The target is an HTH marR-type domain-containing protein from Actinomycetes.

Target sequence: MERPHDNEPHEGEERDERDDETVRTAARAWQGLNTLLMERYNRRKAVAESLGMSFSRVRALRRLAAGPITLRELAERLGADPPYTSVIVDDLVRRGLAERITNPADRRSKLVHLTEEGQALAARAIAILTTPPDALLALPLEDIQALDRVVAKLLD

Starting minibinder sequence: MTKKEKLLKKIIKKIIELVKEIPFSRTGLNEEEYIEDIVWDAIYSIPNPFKISDETFKDLLAIARYYYEN

A model of the two together, with the target as the first chain:
């Protein structure tokens, strides 16, 4: 590893303090996490199969579970444009999971809200998304705590 | 042609339609999410399909990606 000794850059601009073992170990851990999340324990597939709908519909259900909102607000929360969001809402309405109701604050717009069945499916989606896989739960508590601690540091 | 084969052809036709009708840029999804959504939307737009195996699902993803890229 090459480092200029007498001309070493200011510490804030130099990040070559890591050795090769640190980089290799981090890369292996990162690739392992990606395999676990995207392949072995893919929650998107599990939710889609359980609810019988695409994950975009699941995301909409979850946003609506907190209460009625306008189509425009839902589109903003989904990061999608209004025409696409309208297609999603139409599908939820056709399935009996959502309804458009009069907006008390503005009769020219509609609020989208979940039916009782829609609320039940939203709750089921949340349960699936928040349940750790059995393999994670089977680890010794010490290992789970170490993982939680490391993840918390990266989220900061 | 079997009932399953007829169903799969309908799903594939729907995938092709959805890729053309729903622009990726309007969905707020990344590419992998978009491709998956197209396939799930196609599957669940057709009544009571046979359970789609993981192998068949991967094939449908490849088909959706092909038409997305071409």
């Amino acid at each position: 590893m090459e480092r200029p000794h007498d001309n070493e850059p200011h510490e804030g601009e130099e990040r070559d303090e890591r050795d090769d073992e640190t980089v290799r170990t981090a890369a292996r851990a990162w690739q392992g996490l990606n395999t676990l999340l995207m392949e072995r324990y893919n929650r998107r597939k599990a939710v889609a199969e359980s609810l019988g709908m695409s994950f975009s519909r699941v995301r909409a259900l979850r946003r609506l579970a907190a209460g009625p909102i306008t189509l425009r607000e839902l589109a903003e929360r989904l990061g999608a444009d209004p025409p696409y969001t309208s297609v999603i809402v139409d599908d939820l309405v056709r399935r009996g999971l959502a309804e458009r109701i009069t907006n008390p604050a503005d009769r020219r717009s509609k609020l989208v809200h979940l039916t009782e069945e829609g609320q039940a499916l939203a709750a089921r989606a949340i349960a699936i998304l928040t349940t750790p896989p059995d393999a994670l739960l089977a680890l010794p508590l010490e290992d789970i705590q170490a993982l939680d601690r490391v993840v918390a540091k990266l989220l900061d | 042609m079997t009932k399953k084969e007829k169903l799969l052809k309908k799903i594939i036709k729907k995938i092709i339609e959805l890729v053309k009708e729903i622009p990726f840029s309007r969905t707020g999804l990344n590419e992998e999410e978009y491709i998956e959504d197209i396939v799930w939307d196609a599957i669940y737009s057709i009544p009571n399909p046979f359970k789609i195996s993981d192998e068949t699902f991967k094939d449908l993803l490849a088909i959706a990606r092909y038409y997305y890229e071409n």

All structures and outcomes described here are computational predictions, not experimental measurements of binding.

T27->I is disfavored by the calculation relative to the starting design, which is the initial parent. T27 lies in a binder loop and packs against target Y84, as does the isoleucine that replaces it. Both side chains are beta-branched, but isoleucine is larger and has no hydroxyl. The site may prefer something small and polar, although the unchanged contact does not explain the loss.

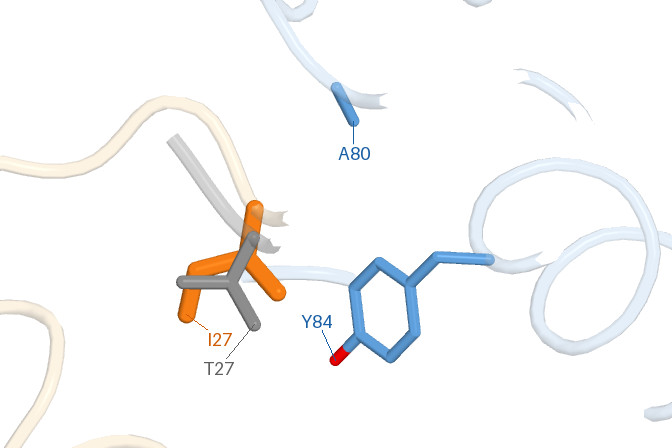
T27->I beside target A80 and Y84, with the old side chain in gray, the new one in orange and target residues in blue. Throughout, dashed lines are the polar contacts of just the one model drawn; a bond that most other predictions lack is treated as absent in the text.

L29->Y underperforms in silico. In the same binder loop, L29 only grazes target S56, R59 and Y84. Tyrosine packs against S56 and R59 and hydrogen bonds to the S56 backbone. The added contacts bring no predicted benefit, perhaps because the loop has to shift to fit the ring.

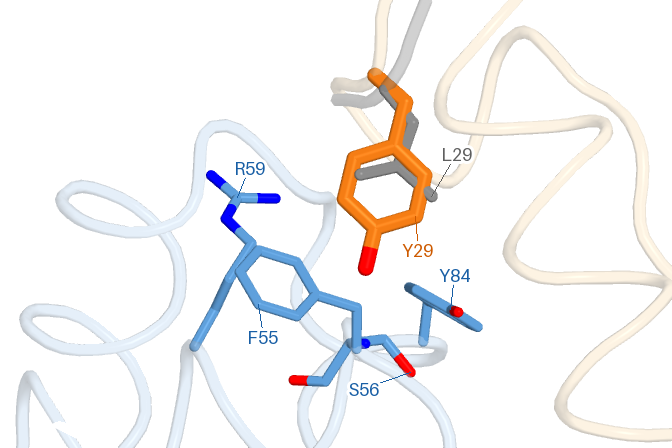
L29->Y with target F55, S56, R59 and Y84.

L29->F is strongly disfavored by the calculation. The light contacts with target S56, R59 and Y84 disappear, and phenylalanine merely brushes G79 and A80 in an altered pose. Together with the tyrosine variant, this suggests that an aromatic ring fits poorly here, with tyrosine's hydrogen bond possibly limiting the damage.

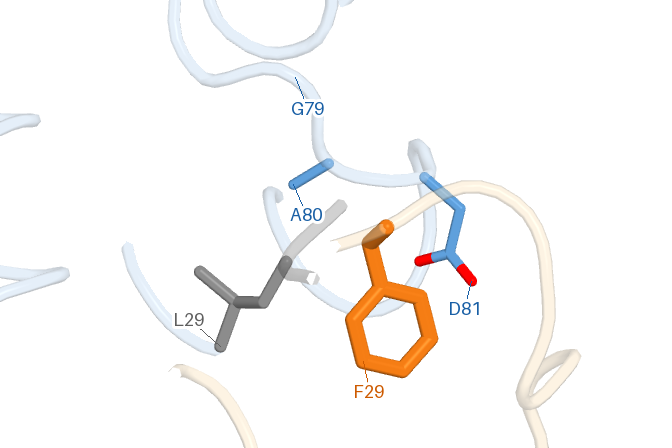
L29->F with target G79, A80 and D81, the old binder laid onto the new pose.

D37->Q is expected to hurt binding badly. D37, on the binder's second helix, packs against target S54 and S56 and hydrogen bonds to S56 and to the backbone of F55 and S56. With glutamine, the complex can no longer be modelled with confidence. A short, charged carboxylate is well suited to accepting hydrogen bonds from backbone NH groups, and a longer, neutral amide probably cannot reproduce that arrangement.

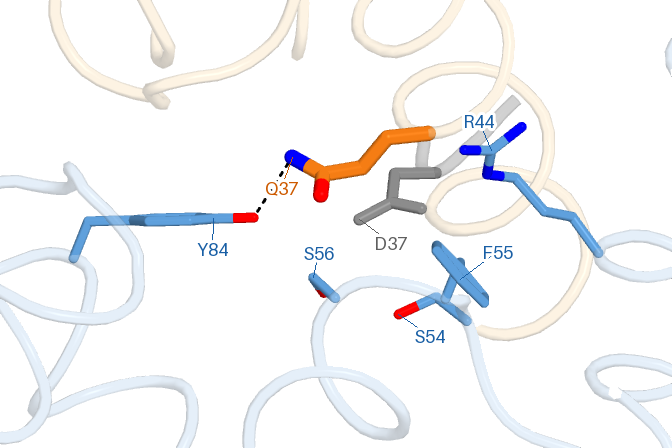
D37->Q with target R44, S54, F55, S56 and Y84.

With T27->Y, the variant underperforms the parent in silico. Tyrosine keeps the packing against target Y84 and adds a hydrogen bond to S56, so the contacts alone do not account for the result. Since tyrosine has a hydroxyl and isoleucine does not, their shared drawback is more plausibly that both are bigger than threonine.

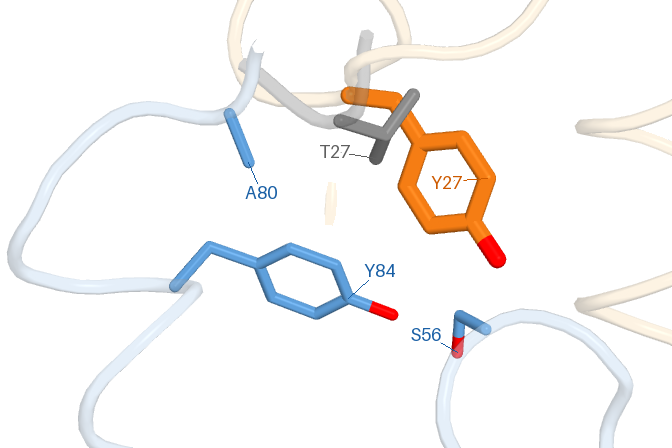
T27->Y with target S56, A80 and Y84.

R26->S is favored by the calculation. In the binder loop, R26 packs against target D81 and forms a salt bridge with it, while their backbones share a hydrogen bond. Serine keeps the backbone bond and replaces the packing and salt bridge with a hydrogen bond of its own to D81. A short hydroxyl side chain may hold this loop-to-loop contact at less cost than a long arginine, which must give up much of its flexibility. This variant becomes the parent.

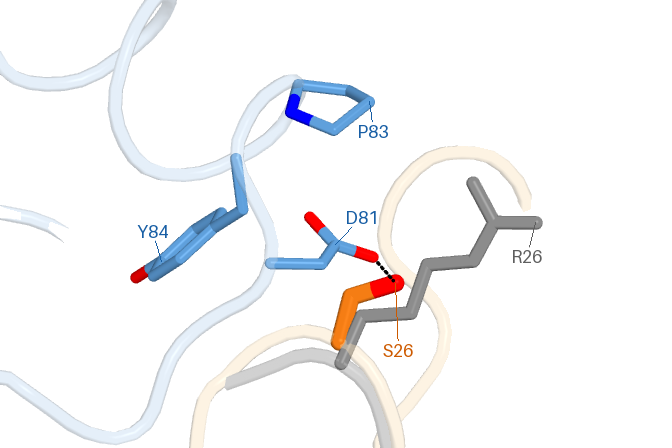
R26->S with target D81, P83 and Y84.

S26->K is expected to hurt binding. Lysine retains the backbone hydrogen bond to target D81 and restores the packing and salt bridge that arginine had, in place of serine's hydrogen bond. Both long, basic residues thus trail serine, which suggests that charge pairing with D81 is worth less than a compact polar contact. S26 stays.

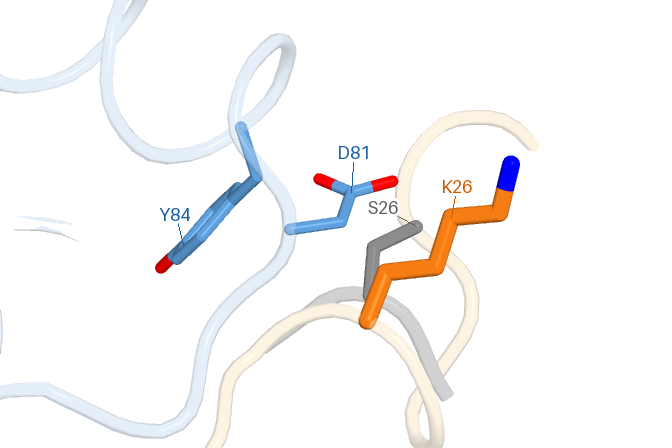
S26->K with target D81 and Y84.

T27->I, now on the parent carrying S26, underperforms in silico. Packing against target Y84 again persists. Elsewhere, binder L29 gains packing against target R59 and binder E33 against target R44, while binder D41 loses its hydrogen bond to target S54. The same outcome in both backgrounds supports a preference for threonine, and the scattered changes hint that the larger residue nudges the whole interface.

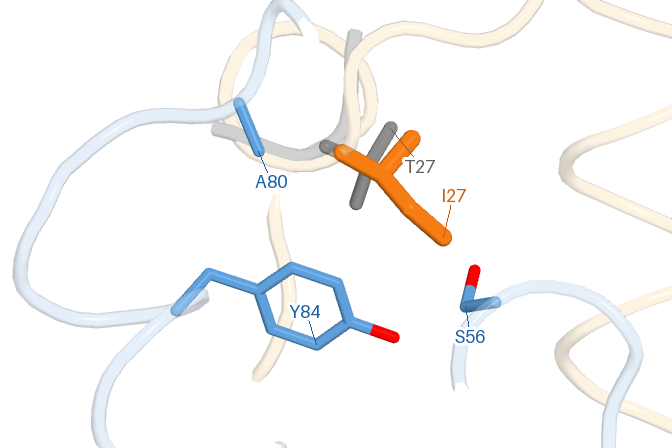
T27->I with target S56, A80 and Y84.

W40->Y makes no appreciable difference in the calculation. In the parent, W40 extends from the binder's second helix across target R44, K45, A48, S54 and F55. Tyrosine keeps A48 and S54, gives up the others, and both packs against and hydrogen bonds to E49. The new polar contact may offset the smaller ring. With nothing gained, W40 is kept.

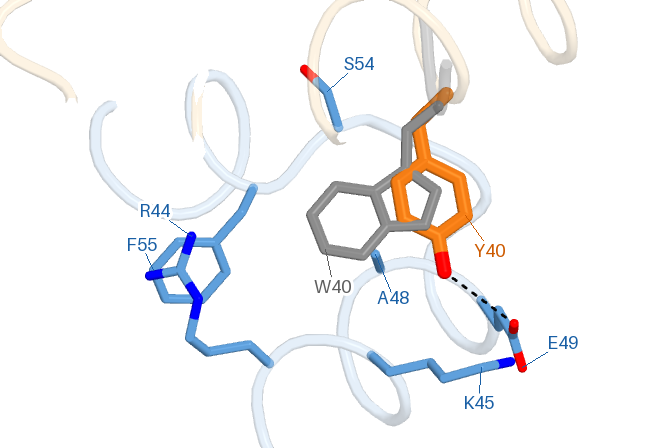
W40->Y with target R44, K45, A48, E49, S54 and F55.

The calculation disfavors D41->A. One helical turn from binder D37, D41 hydrogen bonds to target S54 and forms a salt bridge with target R57. Alanine can do neither and only skims S54. Binder L29 gains packing against target R59, evidently too little to compensate. The carboxylate appears useful here, though this mutation removes both of its interactions together and cannot separate them.

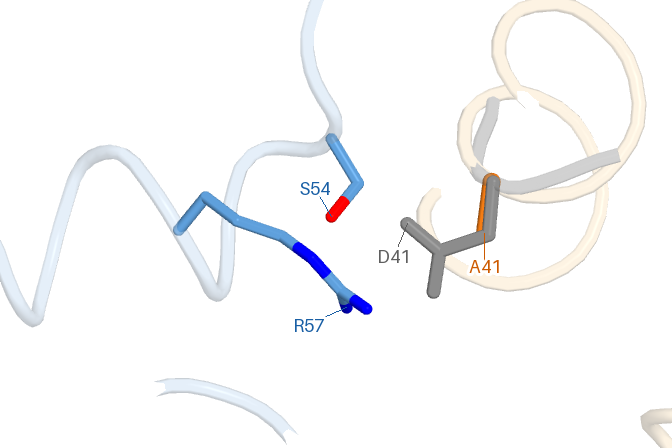
D41->A with target S54 and R57.

Y44->F performs about as well as the parent in silico. Binder Y44, further along the second helix, packs against target A48, G52 and M53 and hydrogen bonds to the A48 backbone. Phenylalanine preserves the packing and loses only the hydrogen bond. The ring therefore seems to matter more than the hydroxyl, as suits a surface where small alanine and glycine residues let a flat side chain approach closely. Y44 remains.

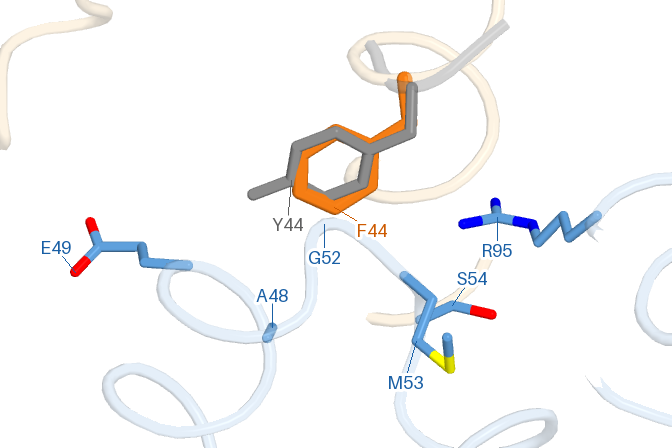
Y44->F with target A48, E49, G52, M53, S54 and R95.

L29->V is expected neither to help nor to hurt. Like leucine, valine makes only glancing contact with target S56 and R59, and elsewhere binder E33 picks up packing against target R44. This loop position accepts a smaller aliphatic residue, in keeping with the idea that the aromatic rings tried on the starting design are too bulky. The parent keeps L29.

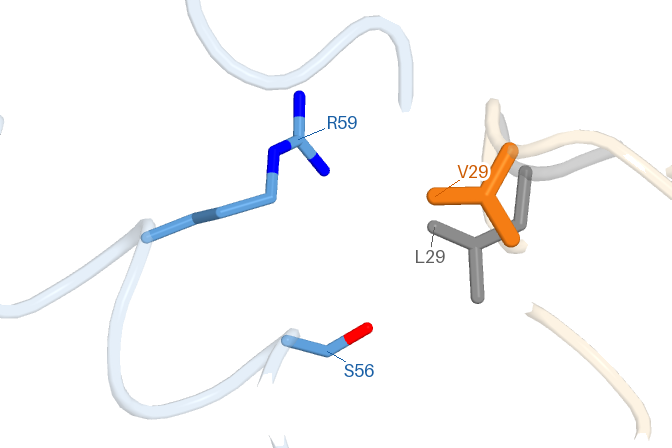
L29->V with target S56 and R59.

For N30->S, the calculation shows essentially no change. Neither asparagine nor serine at this binder loop position makes a lasting contact with the target. Swapping one small polar residue for another away from the contact surface would be expected to matter little, and the mutation is not carried forward.

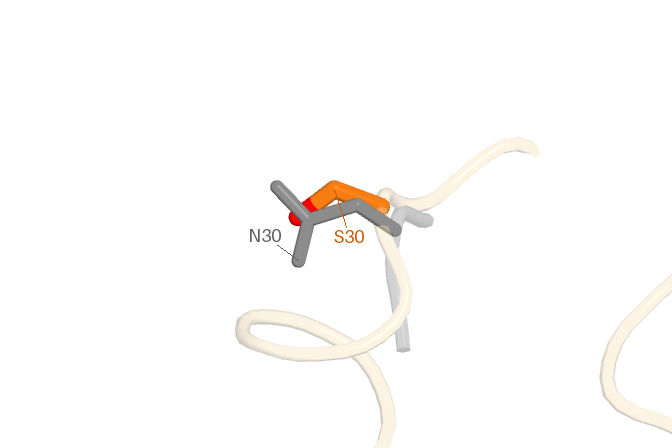
N30->S, with no target residue close enough to be drawn.

F57->A comes out level with the parent in silico. Binder F57, on the third helix, packs against target K45, and alanine has no stable contact there. Meanwhile binder E33 gains packing against target R44, binder D37 gains a hydrogen bond to target Y84, and binder D41 loses its hydrogen bond to target S54. Either the ring contributes little or these adjustments make up for it. F57 is retained.

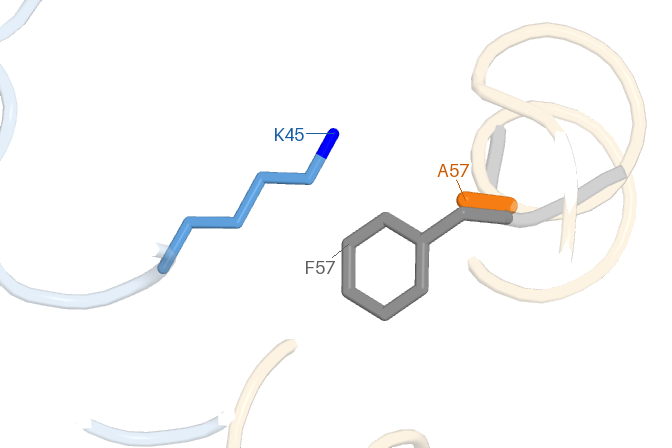
F57->A with target K45.

E36->A has little expected effect on binding. E36, on the binder's second helix, forms a salt bridge with target R44, which alanine removes without making a contact of its own. Binder E33 again gains packing against R44. Salt bridges between flexible side chains often yield little because water competes for both partners, and that may apply here. The parent is unchanged.

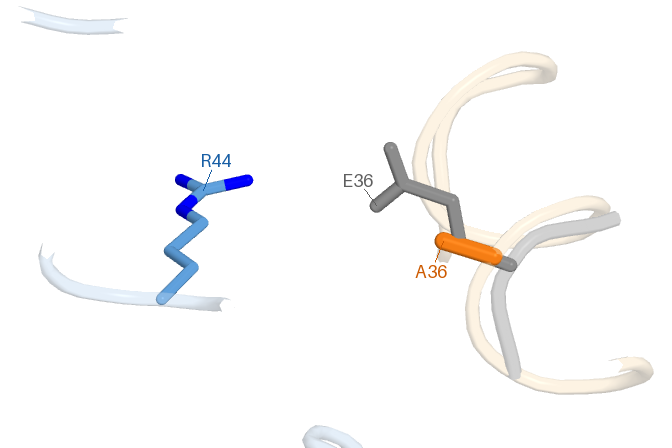
E36->A with target R44.

The calculation is indifferent to F57->L. Leucine packs against target K45 as phenylalanine does, and binder E33 gains packing against target R44. Since phenylalanine, leucine and alanine all fare similarly, the contact from binder position 57 looks peripheral, with no need for an aromatic ring. This mutation is also left behind.

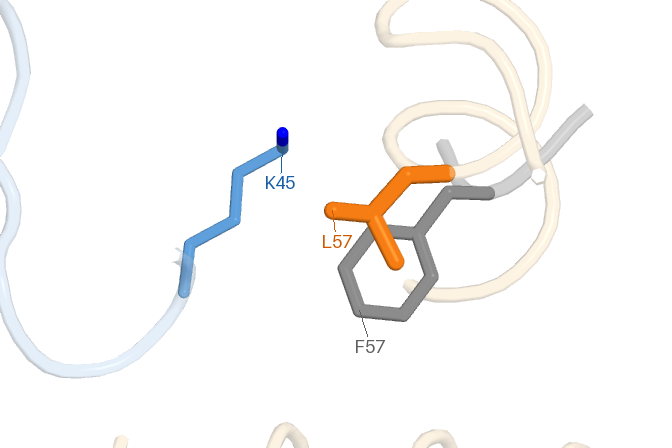
F57->L with target K45.

D37->W underperforms by a wide margin in silico. The aspartate's hydrogen bonds to target F55 and S56 and its packing against S54 and S56 give way to a complex with no reliable predicted arrangement. Tryptophan is bulky and cannot accept hydrogen bonds as a carboxylate does. Because the much more conservative glutamine also fares very poorly, the site probably depends on aspartate's short reach, its charge, or both.

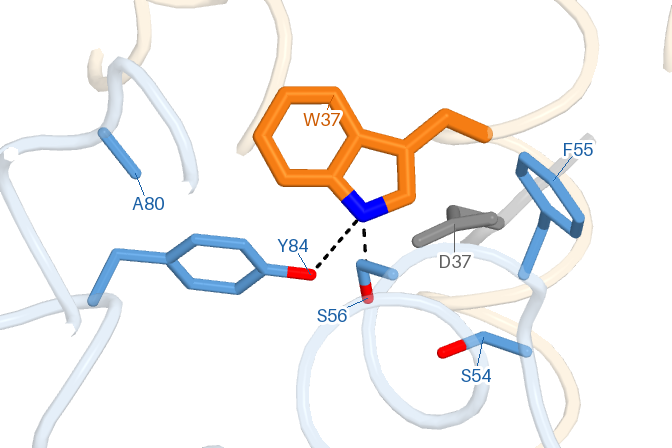
D37->W with target S54, F55, S56, A80 and Y84.

S26->N is disfavored by the calculation. Asparagine keeps the backbone hydrogen bond and a further hydrogen bond to target D81, and adds packing against it, so no lost contact explains the outcome. Arginine, lysine and asparagine all pack against D81 and all trail serine. Small size, rather than simply the absence of a positive charge, is the likeliest source of serine's advantage.

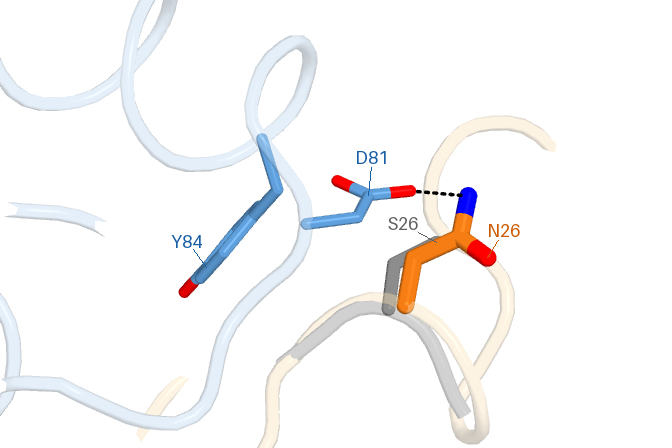
S26->N with target D81 and Y84.

E33->I outperforms the parent in silico. E33, on the binder's second helix, has a salt bridge with target R44 in the starting design but no persistent target contact in the parent carrying S26. Isoleucine packs against R44, whose side chain offers a hydrocarbon stretch as well as a charge. Binder L29 also gains packing against target R59, and binder D37 against target F55. Packing of E33 on R44 or L29 on R59 also appears in variants that do not improve, so the benefit may come from a better nonpolar fit around position 33 as a whole. The mutation is kept.

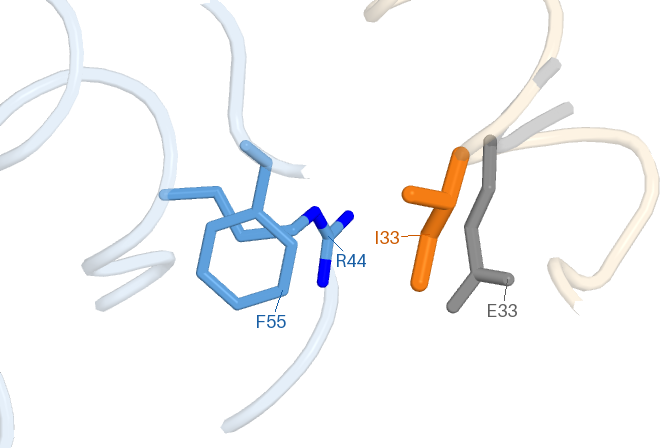
E33->I with target R44 and F55.

The best design overall is R26->S + E33->I. The calculation favors it strongly over the starting design, and its interface is predicted with confidence.

Final sequence: MTKKEKLLKKIIKKIIELVKEIPFSSTGLNEEIYIEDIVWDAIYSIPNPFKISDETFKDLLAIARYYYEN

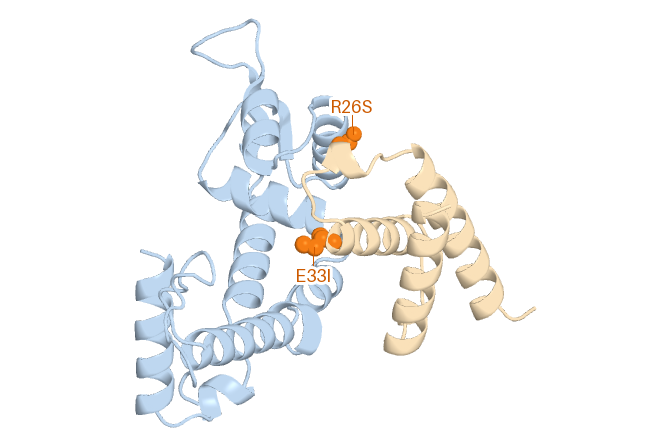
The whole final complex, with the target in pale blue, the binder in pale orange and the side chains that differ from the start as orange spheres.

Against this target, the predictions favor a helix that presents carboxylates to the stretch from target S54 to R57. Binder D37 appears to be the main anchor, hydrogen bonding to S56 and the backbone of F55 and S56, and neither glutamine nor tryptophan can stand in for it. Binder D41 supports it through target S54 and R57 and is best kept acidic. On the same helix, isoleucine is preferred to glutamate at position 33, against target R44. Aromatic rings at binder positions 40 and 44 cover the surface around target A48, with tryptophan or tyrosine serving at 40 and tyrosine or phenylalanine at 44.

In the binder loop, the predictions favor compact side chains: serine at 26 against target D81, threonine at 27 against target Y84, and leucine or valine at 29 near target R59. Binder positions 30, 36 and 57 tolerate the substitutions tried. Binder I22, on target Y84, and binder D54, paired with target K45 but close to the like charge of E49, are untested. The changes to avoid are replacing D37, removing the D41 carboxylate, and putting larger residues at 26 or 27 or aromatic rings at 29, even when they add a modelled hydrogen bond or salt bridge.